Engineer: The target is a NUDIX domain-containing protein from Anaerocolumna, possibly just one domain: MIRKAVGAIVYDNEDRYLLVHKAKVMDGKDSKIQMDSWDFVKGGIQTGENALEAVKREIWEETGCTNYVIEKNILEKLFFEFENEIAFRIGFSSQETEMFLIRYLGDKKELTYDDNEIDSIIFCKKNEVYDKLTNIETKDYWNKYFQGSLK

The starting minibinder is: GESKEEDLELIIELLQELFRIEREGDEEAAKKAAKAILSEAPEKIKNEEVKEKLKKFEGKSSEEIFDEVRELLYEVFDKLKEE

A model of the two together, with the target as the first chain:
Amino acid sequence: MIRKAVGAIVYDNEDRYLLVHKAKVMDGKDSKIQMDSWDFVKGGIQTGENALEAVKREIWEETGCTNYVIEKNILEKLFFEFENEIAFRIGFSSQETEMFLIRYLGDKKELTYDDNEIDSIIFCKKNEVYDKLTNIETKDYWNKYFQGSLK
Amino acid sequence: GESKEEDLELIIELLQELFRIEREGDEEAAKKAAKAILSEAPEKIKNEEVKEKLKKFEGKSSEEIFDEVRELLYEVFDKLKEE
């Protein structure tokens, strides 16, 4: 079974890319462990939603953004397999994320975020996106399709 | 809908992090991570029944705490997935 998700690569008129910081469970004083990540806007597809509806909802929920244009549904999907034990226990062998390229047209100071999941947002220079991203599968996707030209 | 998918996503991410820590072989970091999950994850879970289930284990300590928390996360995942 494949878990289906959507993602948004959002950029502005200065060729900077929107990344969100997910403050996960961690950073208790006593644990010394941090479970945090920088990522694109991403989320699952709800029952009765198509991918386009899902990505618009996720952009709103994670950033409050409404002033944008969806330029395309990117042909290449972000795909990864779960580790065997996890896959067996959760009932999904892999995740497939349908990615959208989105041009932001608004004022960056108008953006907001959900305190429960997202504690920061930035517009990152194109050449810094790879190093900023936390997840290896997302870094590899970016490197393969965006470090060069989208053209 | 929405809160269910948020809870499922969080639990998957926690399971992946515990797997990463297990691979690194640092047993003390693994136990600390498991304890931190028990103390902090309930605040981020939207489903009240799952939140309450996690809270019952708050403050629990044992040599097997890593395995116990991992199993608990699988249990609550299954519960959420069926809703």

Analyst: All structures and binding changes here are computed predictions, not measurements.

Engineer: What happens with binder changes Glu2 to Tyr, Glu5 to Gln, Glu40 to Phe and Phe77 to Ile?

Analyst: Predicted binding is weaker, and the binder docks differently. Position 5 loses its salt bridge to target Arg3, while positions 2 and 40 let go of target Gln46, Val25 and Met26. Residue 77 leaves target Ile90 and Phe92 for Leu105. No single change can be blamed.

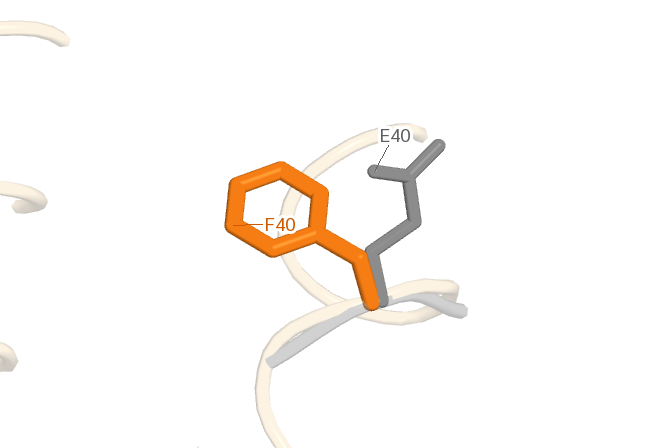
Glu40 to Phe, with the old binder overlaid on the new pose and no target residue near enough to draw; close-ups show old side chains gray, new ones orange and target residues blue. Only one of the repeated predictions is pictured each time, with dashes for its possible hydrogen bonds; the discussion ignores those that don't recur across predictions.

Engineer: And Glu2 to Tyr, Phe19 to Tyr, Lys46 to Arg and Phe77 to Leu?

Analyst: They are expected to hurt badly. No reliable pose emerges, so the cause is unclear. The original phenylalanines lie against target Glu83, Ile86, Ile90 and Phe92, a largely hydrophobic surface.

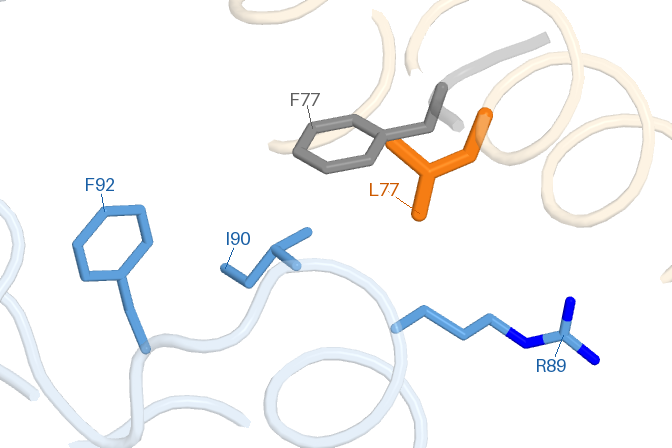
Phe77 to Leu, with target Arg89, Ile90 and Phe92.

Engineer: What about Glu5 to Gln and Glu17 to Ile, in helix 1?

Analyst: Predicted binding weakens. Gln5 only hydrogen-bonds to target Arg3, and binder Glu9 swaps its salt bridge from target Lys22 to Arg3. Ile17 adds target Ile33 to its Met35 contact, but the extra packing may not repay the lost charge pairing.

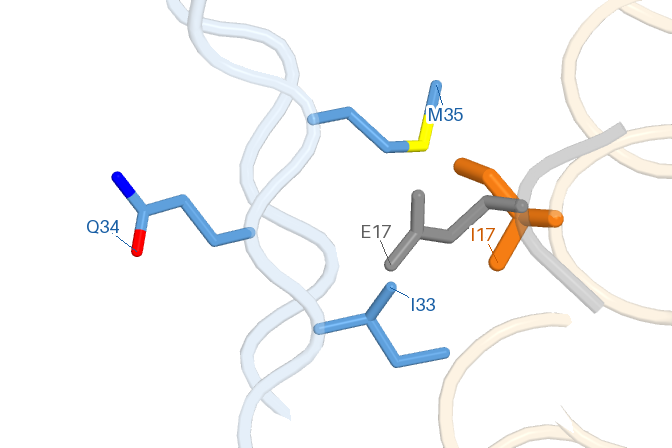
Glu17 to Ile, with target Ile33, Gln34 and Met35.

Engineer: Glu2 to Ser with Lys32 to Ala?

Analyst: Predicted binding is essentially unchanged. The shorter residues still touch target Gln46 and Ser31 respectively, suggesting that neither long, charged side chain is needed. The start remains the working design.

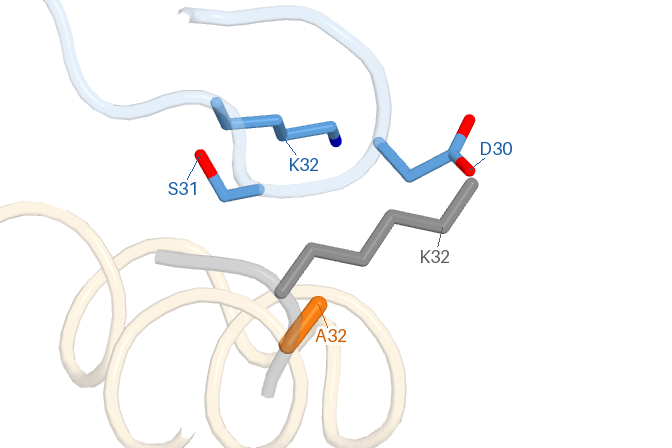
Binder Lys32 to Ala, with target Asp30, Ser31 and Lys32.

Engineer: How about Glu6 to Arg, Phe19 to Val, Glu40 to Ile and Tyr74 to Phe?

Analyst: Predicted binding is much weaker, with no dependable pose. Arg6 might have relieved repulsion from target Glu61 and Glu117, but any benefit is hidden. The set also trims Phe19 and Tyr74, which both rest on target Ile86.

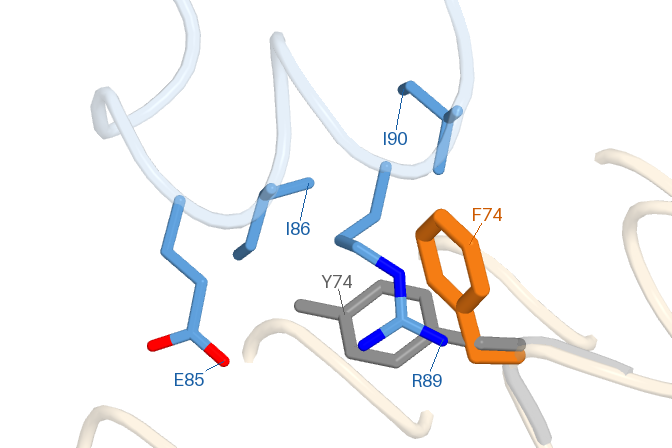
Tyr74 to Phe, overlaid on the earlier pose, with target Glu85, Ile86, Arg89 and Ile90.

Engineer: Arg23 to Lys and Asp78 to Asn?

Analyst: Predicted binding is stronger, and this becomes the working design. In helix 4, Asp78 only grazed target Arg89, whereas Asn78, whose amide can donate a hydrogen bond, bonds to its backbone. Binder Glu17 also gains a bond to the backbone of target Gln34. These gains may outweigh position 23's lost salt bridge to target Glu83.

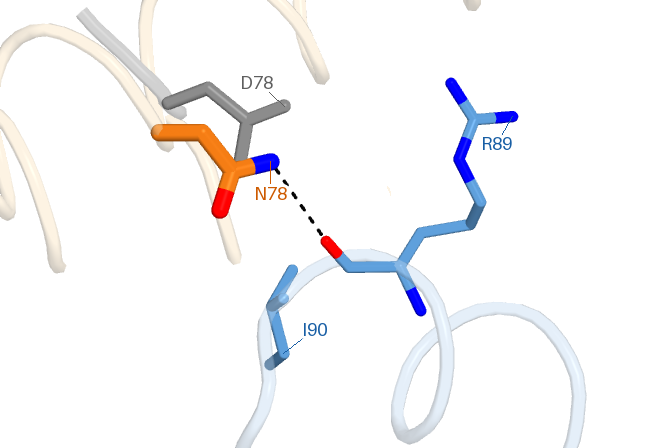
Asp78 to Asn, with target Arg89 and Ile90.

Engineer: Next, Glu24 to Ile, Ala29 to Thr, Ile37 to Phe and Ala41 to Ile?

Analyst: This variant is expected to hurt greatly, and its placement is uncertain. These positions in helices 1 and 2 face the target loop carrying Val25, Lys32 and Ile33. Added bulk may crowd it.

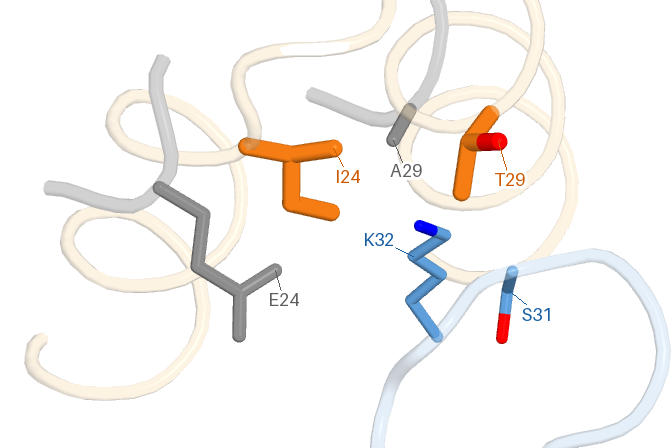
Ala29 to Thr and Glu24 to Ile, overlaid on the earlier pose, with target Ser31 and Lys32.

Engineer: Gln16 to Glu, Phe19 to Leu, Lys32 to Ala and Ala41 to Arg?

Analyst: Predicted binding falls sharply. Gln16 packed against target Phe82, but Glu16 only brushes that hydrophobic patch, where a charge is probably unwelcome. Leu19 keeps its neighbours and Arg41 reaches target Met26, yet binder Glu17 and Arg20 lose their backbone bonds to target Gln34 and Lys32.

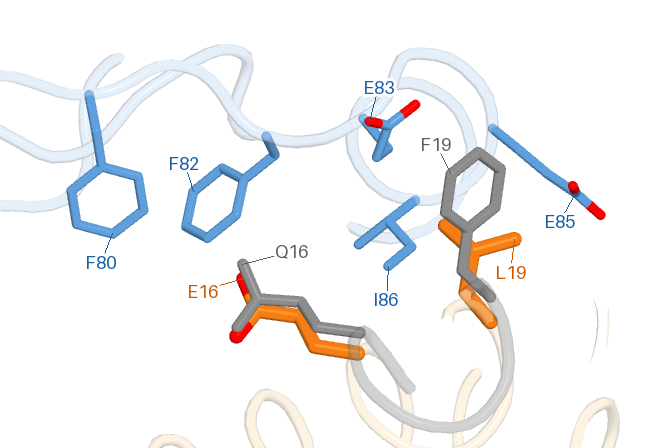
Gln16 to Glu and Phe19 to Leu, with target Phe80, Phe82, Glu83, Glu85 and Ile86.

Engineer: Leu10 to Tyr and Leu14 to Trp, in helix 1?

Analyst: The pair is expected to hurt. Residue 10 moves from target Lys24 to Glu117, and Trp14 scarcely reaches target Met35, where leucine packed. The larger rings seem to fit less well.

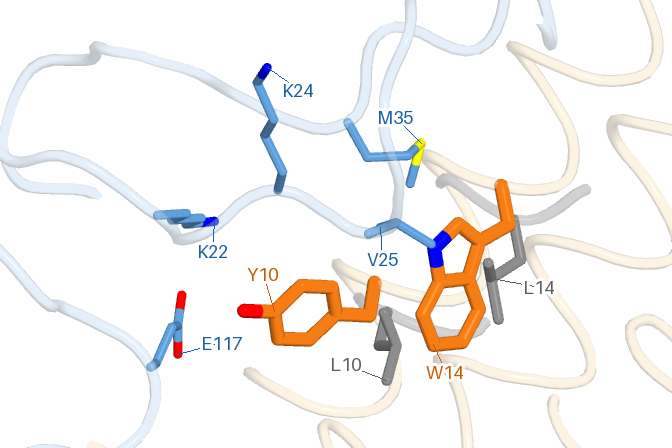
Leu10 to Tyr and Leu14 to Trp, with target Lys22, Lys24, Val25, Met35 and Glu117.

Engineer: Leu14 to Tyr, Ala29 to Gln, Phe77 to Tyr and Lys81 to Gln?

Analyst: Binding is predicted to weaken. Tyr14 retains target Met35, but Gln29 leaves target Lys32. In helix 4, positions 77 and 81 both lose target Phe92, and Gln81 lacks lysine's bond to the Ile90 backbone, plausibly loosening that end.

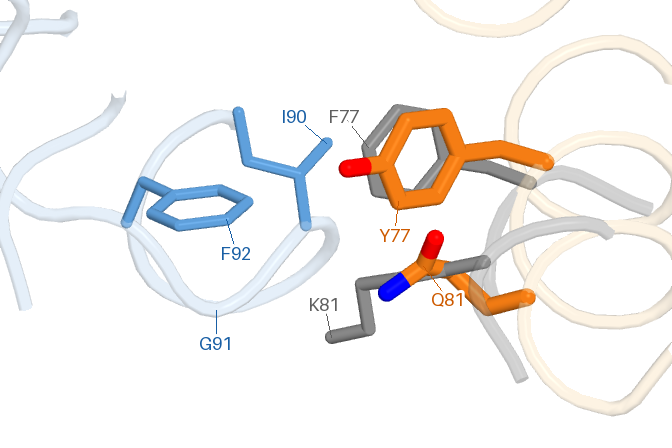
Phe77 to Tyr and Lys81 to Gln, with target Ile90, Gly91 and Phe92.

Engineer: Gln16 to Phe with Lys81 to Tyr?

Analyst: Predicted binding is far weaker. Phe16 extends its packing from target Phe82 to Phe80 and Ile86, and Tyr81 stays against Phe92. However, position 81 loses its backbone bond to target Ile90, as does binder Arg20 to target Lys32. More aromatic contact apparently cannot compensate.

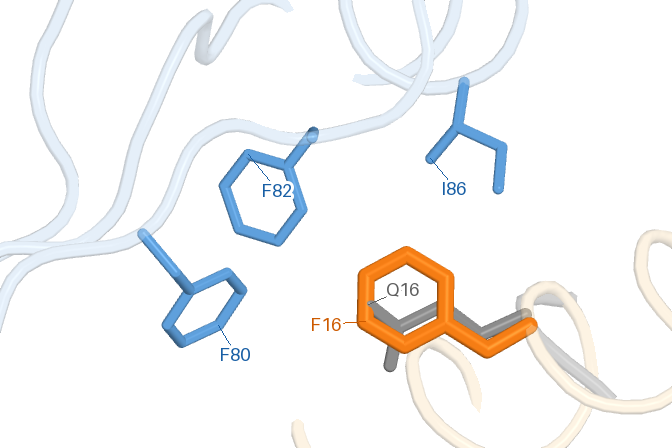
Gln16 to Phe, with target Phe80, Phe82 and Ile86.

Engineer: Gly1 to Arg, Glu9 to Thr, Glu13 to Ile and Lys44 to Phe?

Analyst: These are expected to hurt. Removing the helix 1 acids costs salt bridges to target Lys22 and Lys24, though Thr9 hydrogen-bonds to Arg3. Positions 1 and 44 also lose hydrogen bonds to target Glu61 and Asn116. This basic patch probably prefers acidic partners.

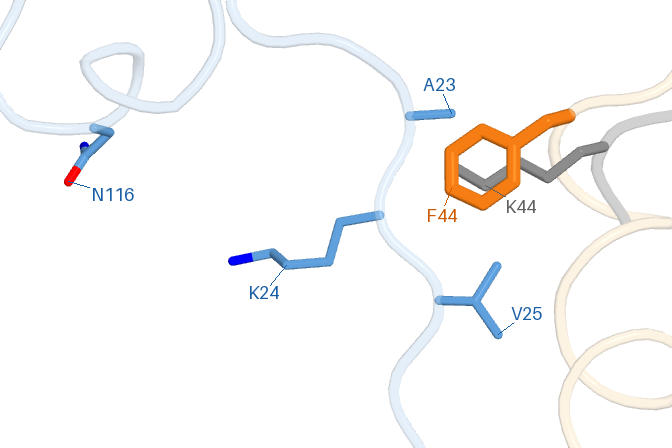
Lys44 to Phe, with target Ala23, Lys24, Val25 and Asn116.

Engineer: Ile12 to Ser, Arg20 to Tyr, Lys44 to Arg and Tyr74 to Trp?

Analyst: Predicted binding drops steeply, leaving no trustworthy pose. Ile12 nestled against target Arg3, Phe82 and Ile90, which small, polar serine would cover poorly. Losing Arg20's backbone bond or enlarging Tyr74 could also matter.

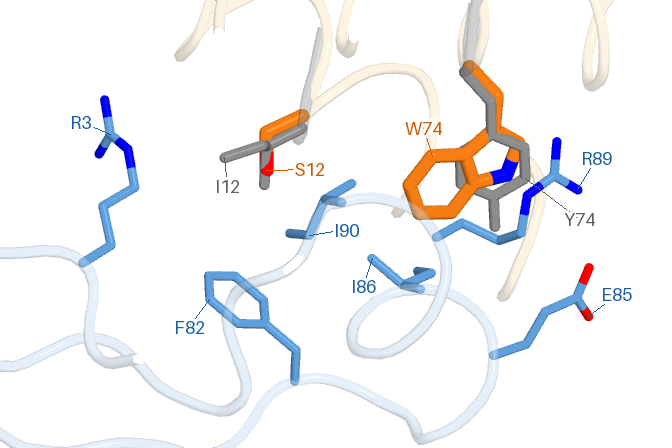
Tyr74 to Trp and Ile12 to Ser, overlaid on the earlier pose, with target Arg3, Phe82, Glu85, Ile86, Arg89 and Ile90.

Engineer: Glu2 to Ala, Glu9 to Asp, Lys32 to Ala and Lys44 to Arg?

Analyst: Predicted binding strengthens, making this the working design. Shorter Asp9 pairs with target Arg3 instead of Lys22 and Lys24, and escapes the like charge of Glu117. Ala2 keeps target Gln46, Ala32 settles against Asp30 and Ser31, and Arg44 retains Val25 but loses Lys24 and Asn116. Binder Glu13 gains a backbone bond to target Asp36. The credit cannot be divided among the changes.

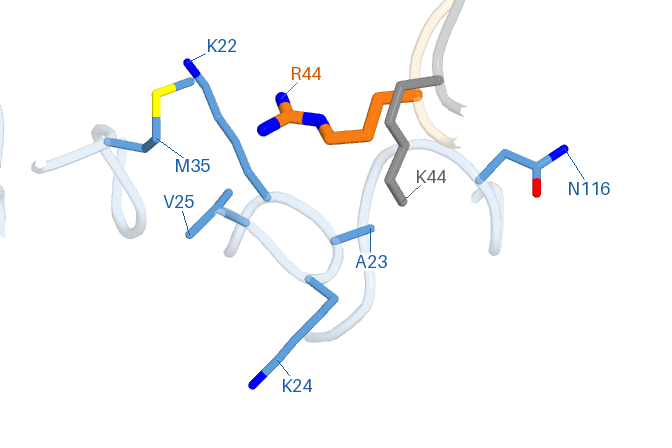
Lys44 to Arg, with target Lys22, Ala23, Lys24, Val25, Met35 and Asn116.

Engineer: Ala2 to Arg, Leu15 to Tyr, Ile21 to Arg and Ala32 to Pro?

Analyst: A large loss of binding is predicted, without a credible pose. Proline may disrupt helix 2, and Arg21 would put a positive charge where isoleucine packed against target Lys32 and Ile33.

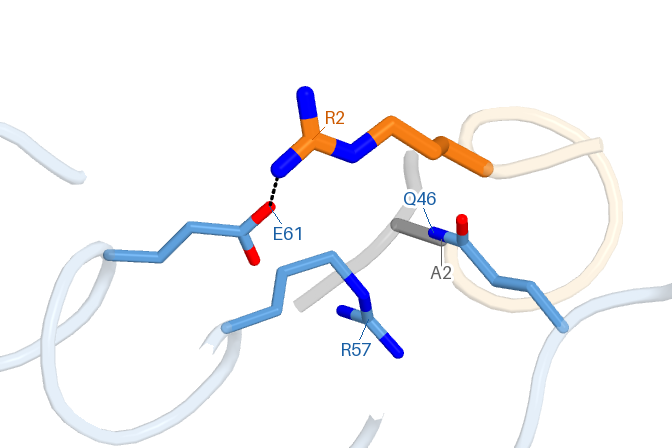
Ala2 to Arg, with target Gln46, Arg57 and Glu61.

Engineer: Ile21 to Gln and Ala41 to Ser?

Analyst: Predicted binding is much weaker. Gln21 loses hold of target Lys32 and Ile33, and Ser41 gives up a faint touch on Met26. Binder Glu13 also loses target Met35 and Asp36. The missing isoleucine packing is the likelier cause, though it is not isolated.

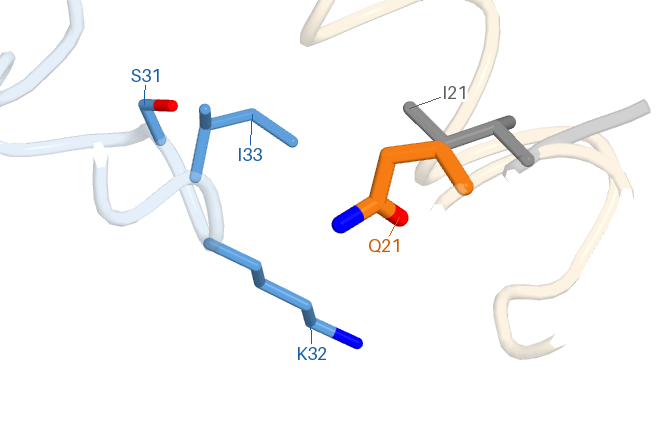
Ile21 to Gln, with target Ser31, Lys32 and Ile33.

Engineer: Which design comes out best?

Analyst: The one carrying Glu2 to Ala, Glu9 to Asp, Arg23 to Lys, Lys32 to Ala, Lys44 to Arg and Asp78 to Asn. Its predicted binding is far stronger than the start's, with a confidently modelled interface: GASKEEDLDLIIELLQELFRIEKEGDEEAAKAAAKAILSEAPERIKNEEVKEKLKKFEGKSSEEIFDEVRELLYEVFNKLKEE

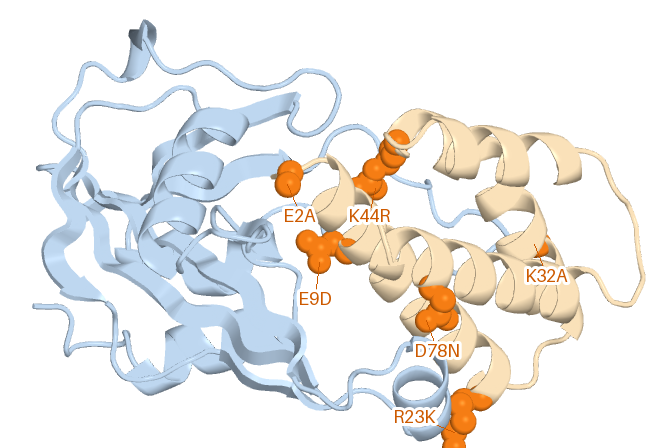
The final complex, with the target pale blue, the binder pale orange and side chains changed from the start as orange spheres.

Engineer: So what does this target want from a binder?

Analyst: The predictions favor hydrophobic cover for target Phe82, Ile86, Ile90 and Phe92 from binder Ile12, Tyr74 and Phe77, with Phe19 and neutral Gln16 alongside. Aliphatic Leu14, Ile21 and Ile37 suit the loop bearing target Met26, Ile33 and Met35, with small residues at binder positions 29, 32 and 33.

They also favor acids at binder positions 5, 9, 13 and 71, facing target Arg3, Lys22 and Arg89, and hydrogen bonds to the target backbone from Glu17, Arg20, Asn78 and Lys81.

They disfavor polar replacements at binder positions 12 and 21, larger rings at 10 and 14, and giving up salt bridges or backbone bonds for extra hydrophobic bulk. Since the changes all come in groups, each preference remains an inference.